# Substitutions in a minibinder against a Pseudomonadota monooxygenase

The starting design was an 89-residue minibinder that laid its first two helices and its C-terminal loop against a monooxygenase from Pseudomonadota.

Target sequence: MAPCIVVCHFQLPVPTEAQFIEIAKRSAPMFRQLGERGLVSKDYVRGEGGAGGVYVWESRAAAEAWFTEAKLAEYAQIFGARPTLTWYDAHLTVDNKAGQVRINGQPVAGS

Starting design: MKLRDFLLSEEMKKFLAFWGLFAADLIEEDGKTLEEVVEDWAEFLIALFKHKFKKFKDVDLDLEDFIEVAIEVYYTTDFGYNFKGFSIN

In silico complex, binder last:
Amino acid sequence: MAPCIVVCHFQLPVPTEAQFIEIAKRSAPMFRQLGERGLVSKDYVRGEGGAGGVYVWESRAAAEAWFTEAKLAEYAQIFGARPTLTWYDAHLTVDNKAGQVRINGQPVAGS
Amino acid sequence: MKLRDFLLSEEMKKFLAFWGLFAADLIEEDGKTLEEVVEDWAEFLIALFKHKFKKFKDVDLDLEDFIEVAIEVYYTTDFGYNFKGFSIN
Repeated sequence: MAPCIVVCHFQLPVPTEAQFIEIAKRSAPMFRQLGERGLVSKDYVRGEGGAGGVYVWESRAAAEAWFTEAKLAEYAQIFGARPTLTWYDAHLTVDNKAGQVRINGQPVAGS
Repeated sequence: MKLRDFLLSEEMKKFLAFWGLFAADLIEEDGKTLEEVVEDWAEFLIALFKHKFKKFKDVDLDLEDFIEVAIEVYYTTDFGYNFKGFSIN
């Protein structure tokens, strides 16, 4: 089953690095717990024009269970703007830290 | 619409709850005063409001007014949500 990558972007005034870290670290424990629901990793990203997250999920279904309409509406109320989501199926992954290539989430033998 | 009335509106309920509990956490975990928290964060929060407020151009929003109103609203608002479960980034 292919991992699903979701890029979540809020078009917002960009906070300072220090402010961003304060916001981000307070949600990190909850995203650690989402590992039980298929979240492989999340990078909190801060950049020109906004901020957000890059999520790697074990499957599209796991990502869809998180990014509901209710969740997106709540984000809009808190941050003043509904985020845009860009969805990718990650059919092939090179993972140098694990020392492997994966196709649709499965390690390739001798990779 | 005045800033206080807007902050207390139903539209802003989740915004107020999240940022109010965020402020409470900074006070409790980092030992900051409410005044320090509001002064440190006011410019960012005003920028979020101005981004949203561009659709409602008649709203008057000023840094000193925001700070004063935010402190008042913090002390007069019941934040019934569990902060740890309210995180959404």

On binder helix 1, F15, F18, W19 and F22 covered a surface formed by target E22, I23, R26, I78 and F79, while binder D25 and D30 made salt bridges to target R26. On helix 2, W41 and F44 shared target I23, and A47 and H51 rested on target P13.

All structures and binding effects described here were computed, not measured in a laboratory. Each trial modified the best design so far, and only substitutions from an improved variant were carried forward.

## Trial 1: F18L+D25R+F86L

Binder F18 and F86 lay against target I78, and D25 paired with target R26. Following these substitutions, the target was predicted to be bound worse than by the starting design. L18 still reached target I78, L86 moved to target E74, and R25 put a positive charge beside target R26. Repulsion and smaller hydrophobic side chains may both have contributed.

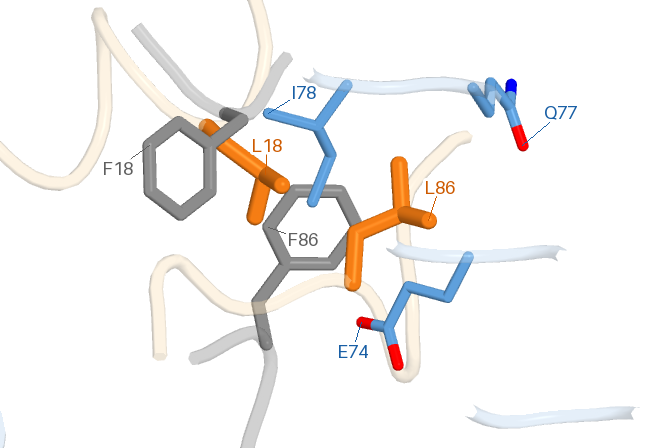
F86L and F18L near target E74, Q77 and I78, with the old binder laid onto the new pose (old side chains gray, new ones orange, target residues blue). Each close-up shows one of several predicted models, with close polar atoms joined by dashes; the discussion ignores those that don't recur across predictions.

## Trial 2: K84E

Binder K84, in the C-terminal loop, had no lasting contact with the target. K84E yielded a binder predicted to grip more firmly, and it became the best design so far. E84 made no stable contact either, but binder L26 now met target E22, F44 met target Q19, and K52 hydrogen-bonded to the backbone of target A76. The charge reversal may have acted indirectly, through the way the binder settled.

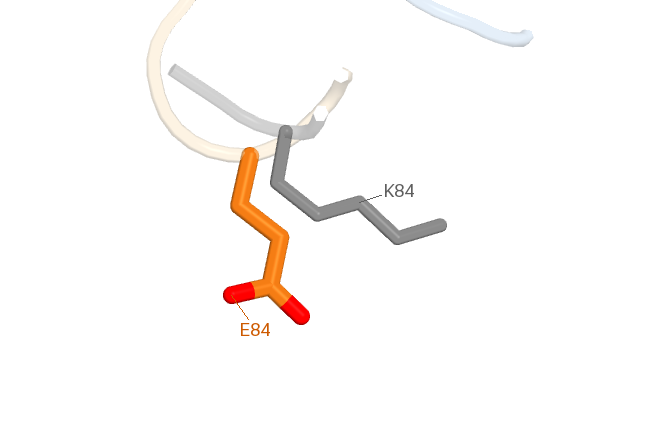
K84E, with no target residue near enough to draw.

## Trial 3: D30E

Binder D30 formed a salt bridge with target R26 while lying near the like-charged target E22. The variant's predicted affinity sank below that of the best design so far. The longer E30 kept both relationships, so the contacts did not explain the decline.

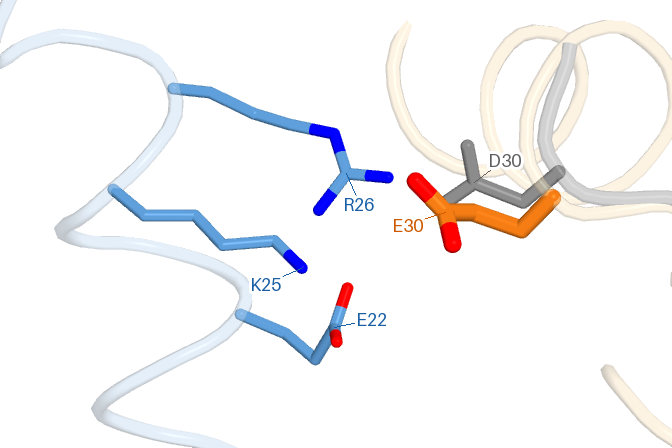
D30E beside target E22, K25 and R26.

## Trial 4: F83Y

In the K84E design, binder loop residue F83 did not touch the target consistently. With F83Y present, the modelled hold loosened. Y83 found no steady partner, binder L26 and F44 left target E22 and Q19 respectively, and binder N89 gained a backbone hydrogen bond with target G53. Any effect of the added hydroxyl was probably indirect.

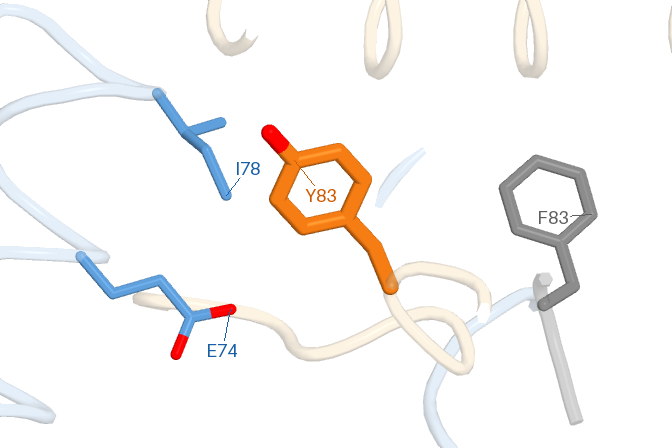
F83Y with target E74 and I78, the old binder overlaid on the new pose.

## Trial 5: D30E+H51N+Y75R

Binder D30 paired with target R26, H51 hydrogen-bonded to the backbone of target Q11 and lay against target L12 and P13, and Y75, on binder helix 3, had no regular target partner. Following these substitutions, predicted binding was far worse than for the best design so far. E30 lost the salt bridge, although binder E29 formed one, and N51 kept only target P13. Asparagine may have been too short to replace histidine, but its share of the loss was not isolated.

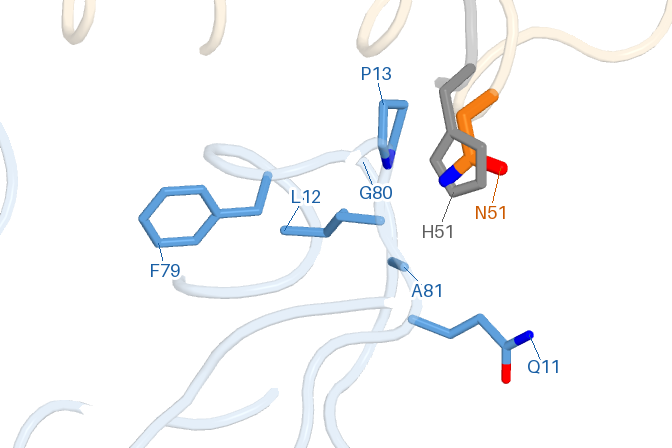
H51N among target Q11, L12, P13, F79, G80 and A81.

## Trial 6: W19Y+F44L+K52R

Binder W19 sat against target I23, I78 and F79 and hydrogen-bonded to the I78 backbone. F44 covered target P15, Q19 and I23, and K52 engaged target A76, Q77 and G80. The substitutions yielded a binder expected to grip far less firmly. The pose shifted, Y19 only grazed target F79, L44 lost target I23, and R52 bonded to the backbones of target Q77 and I78. The smaller residues at 19 and 44 probably left the hydrophobic surface poorly covered.

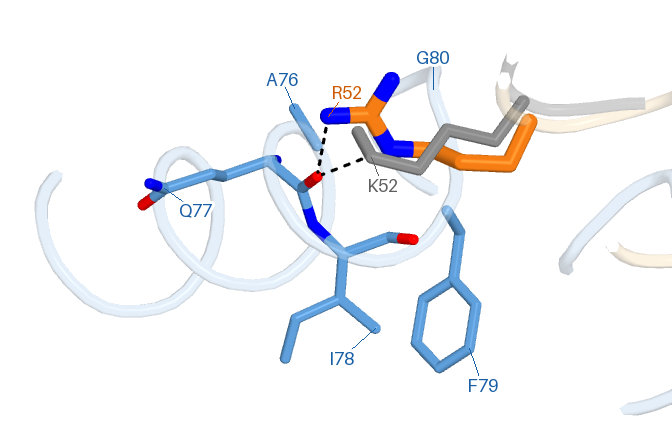
K52R beside target A76, Q77, I78, F79 and G80.

## Trial 7: K14Q+W41M+F44M

Binder K14 brushed target Q77, W41 rested on target Q19, E22 and I23, and F44 on target P15, Q19 and I23. The variant's computed affinity sank far below that of the best design so far. No reliable pose emerged, so new contacts could not be assigned. Exchanging broad, rigid rings for flexible methionines may have undermined the binding face of helix 2.

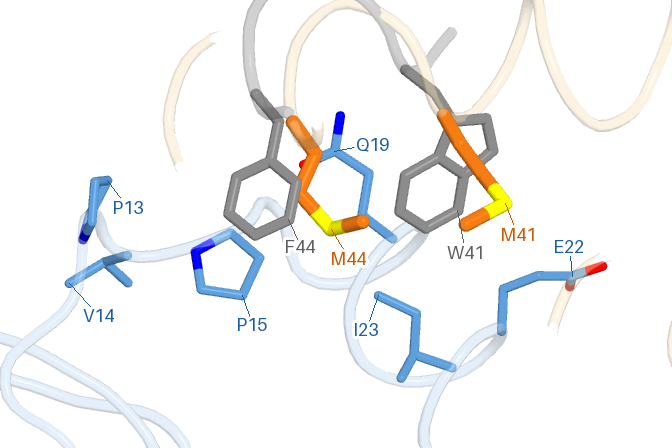
F44M and W41M with target P13, V14, P15, Q19, E22 and I23.

## Trial 8: L26F+F44W+Y81R

Binder L26 touched target E22, F44 spanned target P15, Q19 and I23, and loop residue Y81 leaned on target I78. With these substitutions present, the predicted hold loosened greatly. F26 added target R26 and W44 hydrogen-bonded to the backbone of target P13, but binder R81, F15 and W19 were all out of contact with target I78. Uncovering that isoleucine plausibly outweighed what the larger rings gained.

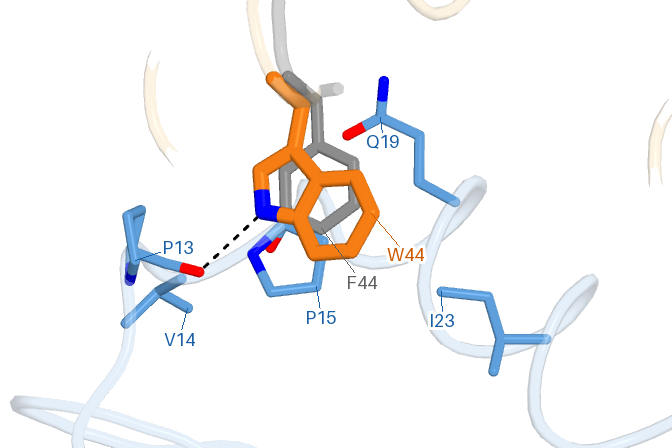
F44W against target P13, V14, P15, Q19 and I23.

## Trial 9: Y81M+F83Y+N89M

Of these binder loop residues, only Y81 had a steady partner, target I78. Following the substitutions, the target was predicted to be bound worse than by the best design so far. M81 lost that contact and Y83 only skimmed target I78, while M89 reached target I23 and F79 and made backbone hydrogen bonds to target K42 and Y55. F83Y had been unfavorable alone and may have contributed again.

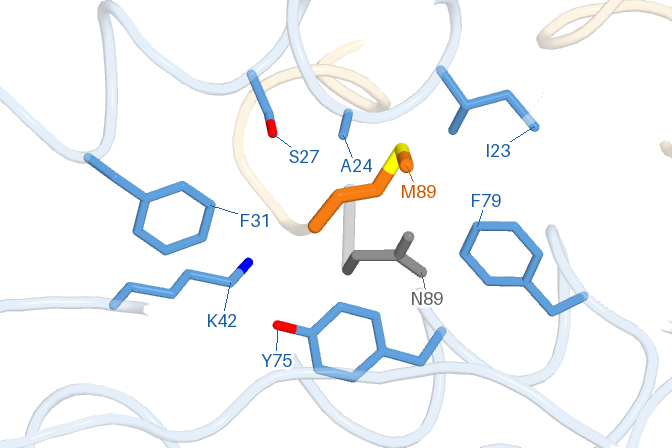
N89M among target I23, A24, S27, F31, K42, Y75 and F79.

## Trial 10: M1K

M1, at the binder's N-terminus, made no persistent target contact. M1K yielded a binder modelled to grip less firmly than the best design so far. K1 also stayed off the target, and binder L26 parted from target E22. These contacts offered no clear explanation.

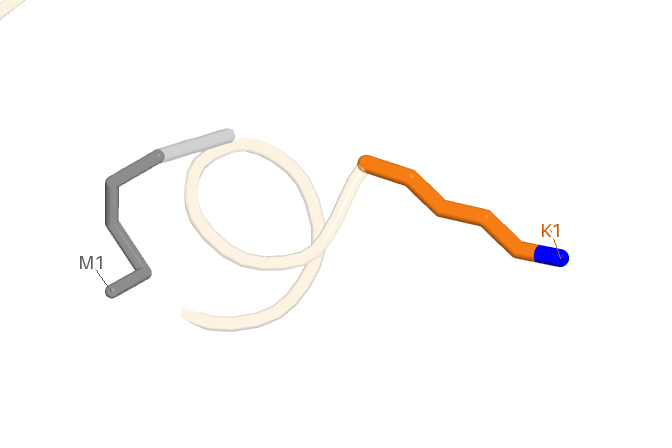
M1K, with the old binder overlaid on the new pose and no target residue close enough to show.

## Trial 11: H51T

Binder H51, on helix 2, hydrogen-bonded to the backbone of target Q11 and rested on target L12 and P13. The variant's predicted affinity fell below that of the best design so far. T51 made only glancing contact with target L12, P13, G80 and A81, and the hydrogen bond was gone. This lone substitution suggested that histidine's reach and flat ring suited the target loop better than a short, branched side chain.

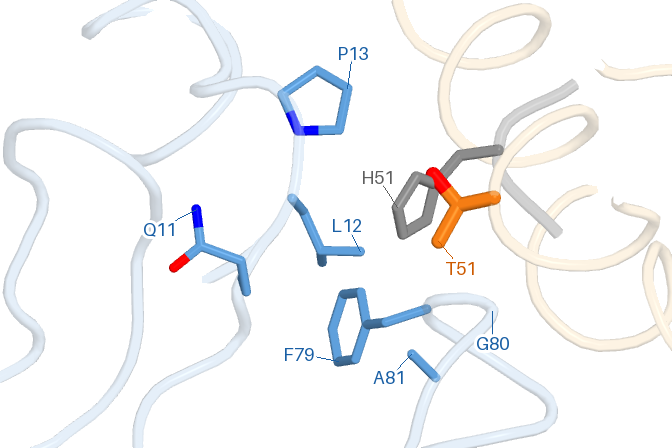
H51T among target Q11, L12, P13, F79, G80 and A81.

## Trial 12: F22W+L26I+F44M

Binder F22 lay across target E22, I23 and R26, L26 met target E22, and F44 covered target P15, Q19 and I23. With these substitutions present, the computed hold loosened greatly. The binder could not be placed with confidence, leaving no contacts to interpret. Reshaping both helical faces at once may have spoiled their fit.

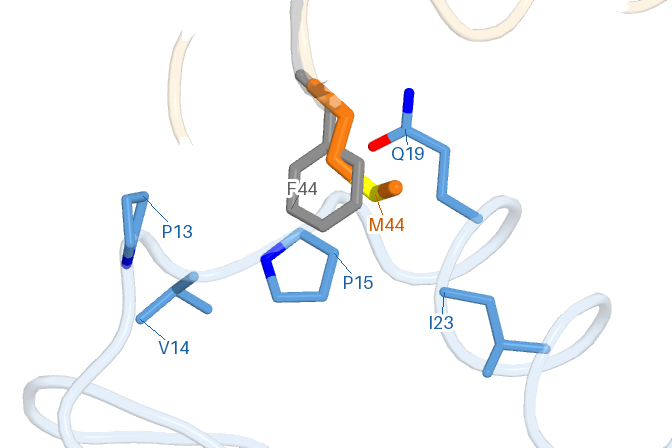
F44M with target P13, V14, P15, Q19 and I23.

## Trial 13: F18W+W41S+N89F

Binder F18 touched target I78, W41 covered target Q19, E22 and I23, and N89 had no settled contact. Following the substitutions, predicted binding was far worse than for the best design so far. In a shifted pose, W18 moved to target F79, S41 was off the target, and F89 lodged among target P15, F20, I23, A51 and G52. Binder W19 lost target I23 and its hydrogen bond to target I78. The new tail contacts apparently could not offset these losses on the helices.

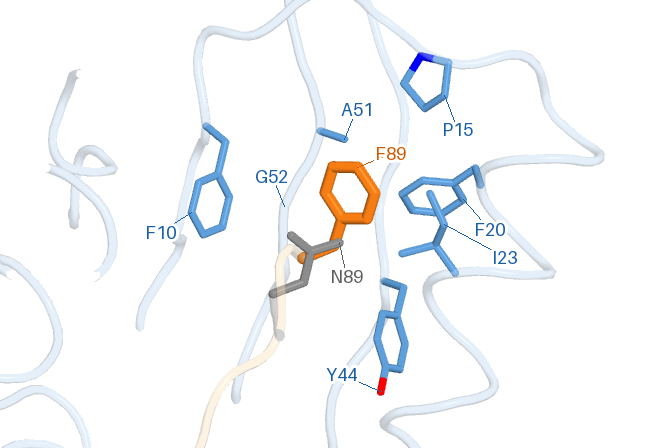
N89F among target F10, P15, F20, I23, Y44, A51 and G52.

## Trial 14: F22V+L26E+D30E

On binder helix 1, F22 covered target E22, I23 and R26, L26 touched target E22, and D30 paired with target R26. The substitutions yielded a binder predicted to grip far less firmly. V22 kept only target R26, E30 lost the salt bridge, and both new glutamates sat near target E22. Reduced packing and crowded negative charges were likely causes.

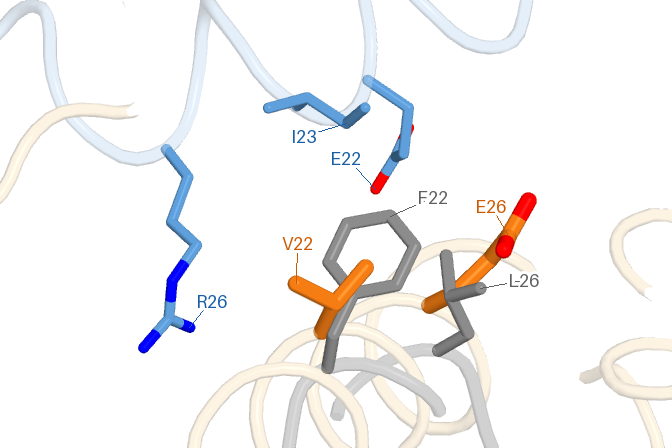
F22V and L26E facing target E22, I23 and R26.

## Trial 15: A47G+H51A+N89L

Binder A47 rested on target P13, H51 engaged target Q11, L12 and P13, and N89 lacked a steady partner. The variant's modelled affinity sank far below that of the best design so far. G47 and A51 scarcely reached the target, although L89 settled on target I23 and F79. Helix 2 probably lost its purchase on the target loop, and glycine may also have destabilized the helix.

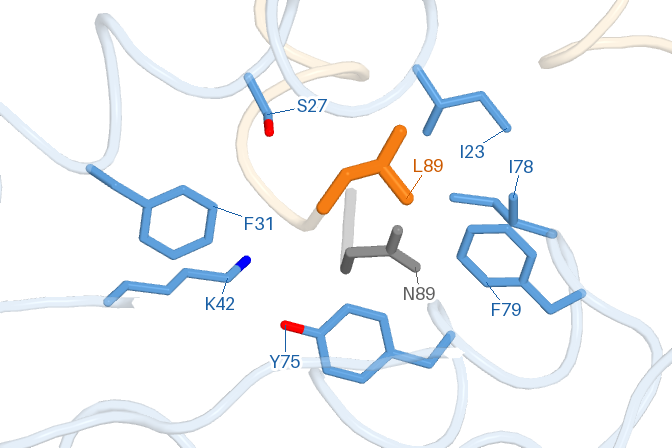
N89L among target I23, S27, F31, K42, Y75, I78 and F79.

## Trial 16: L26I

Binder L26, on helix 1, lay against target E22. With L26I present, the predicted hold loosened greatly. I26 only grazed target E22 and R26, binder F15 and W19 lost their packing on target I78, and F44 left target Q19. Isoleucine branches closer to the backbone than leucine, which may have altered the seating of the whole helix.

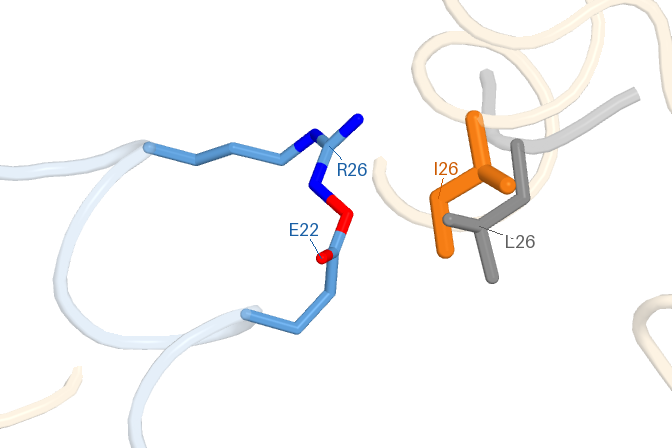
L26I beside target E22 and R26.

## Trial 17: L7K+N82S+E84D

Binder L7, N82 and E84 all lay in loops without lasting target contact. Following these substitutions, the target was predicted to be bound better than by the best design so far, and all three were kept. None of the new residues touched the target steadily, while binder L26 left target E22 and F44 left target I23. The contacts did not explain the gain, and no single substitution could be credited.

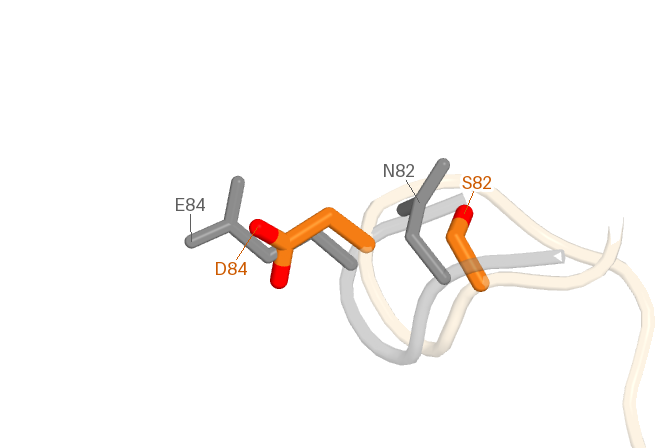
E84D and N82S, with no target residue near enough to draw.

## The final design: L7K+N82S+K84D

The best design overall came from trial 17 and differed from the start by L7K+N82S+K84D. It was predicted to bind far better than the starting design, with a confidently modelled interface.

Final sequence: MKLRDFKLSEEMKKFLAFWGLFAADLIEEDGKTLEEVVEDWAEFLIALFKHKFKKFKDVDLDLEDFIEVAIEVYYTTDFGYSFDGFSIN

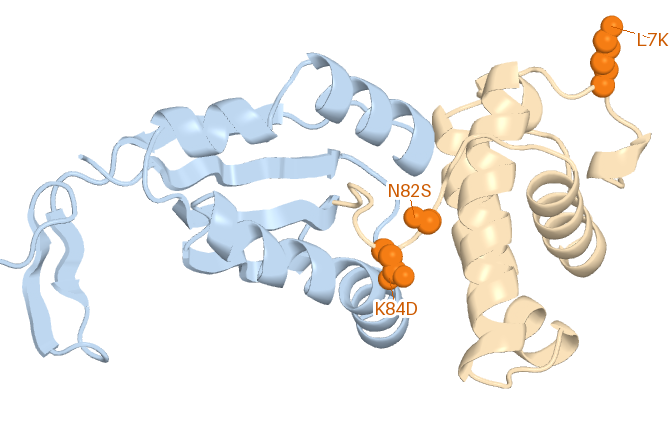
The whole final complex, with the target pale blue, the binder pale orange and side chains that differ from the start as orange spheres.

## What this target wants from a binder

The predictions favored an aromatic face over target P15, I23, I78 and F79, supplied by binder F15, F18, W19, F22, W41 and F44, with W19 also donating a hydrogen bond to the target backbone. Around it, they favored acidic D25 and D30 opposite target R26, A47 and H51 against the target loop at P13, and K52 at the backbone of target A76. Single substitutions supported leucine over isoleucine at binder position 26, aspartate over glutamate at 30, histidine over threonine at 51 and phenylalanine over tyrosine at 83. Evidence for the helical aromatics came only from contacts and combined substitutions.

The predictions disfavored variants that resized those aromatics, uncovered target I78, or added like charge beside target R26 or E22. Hydrophobic residues at binder position 89 added contacts without rescuing any variant that carried them. The predicted gains came from leaving the interface side chains intact and changing loop positions outside it, in both cases with an acidic residue at binder position 84.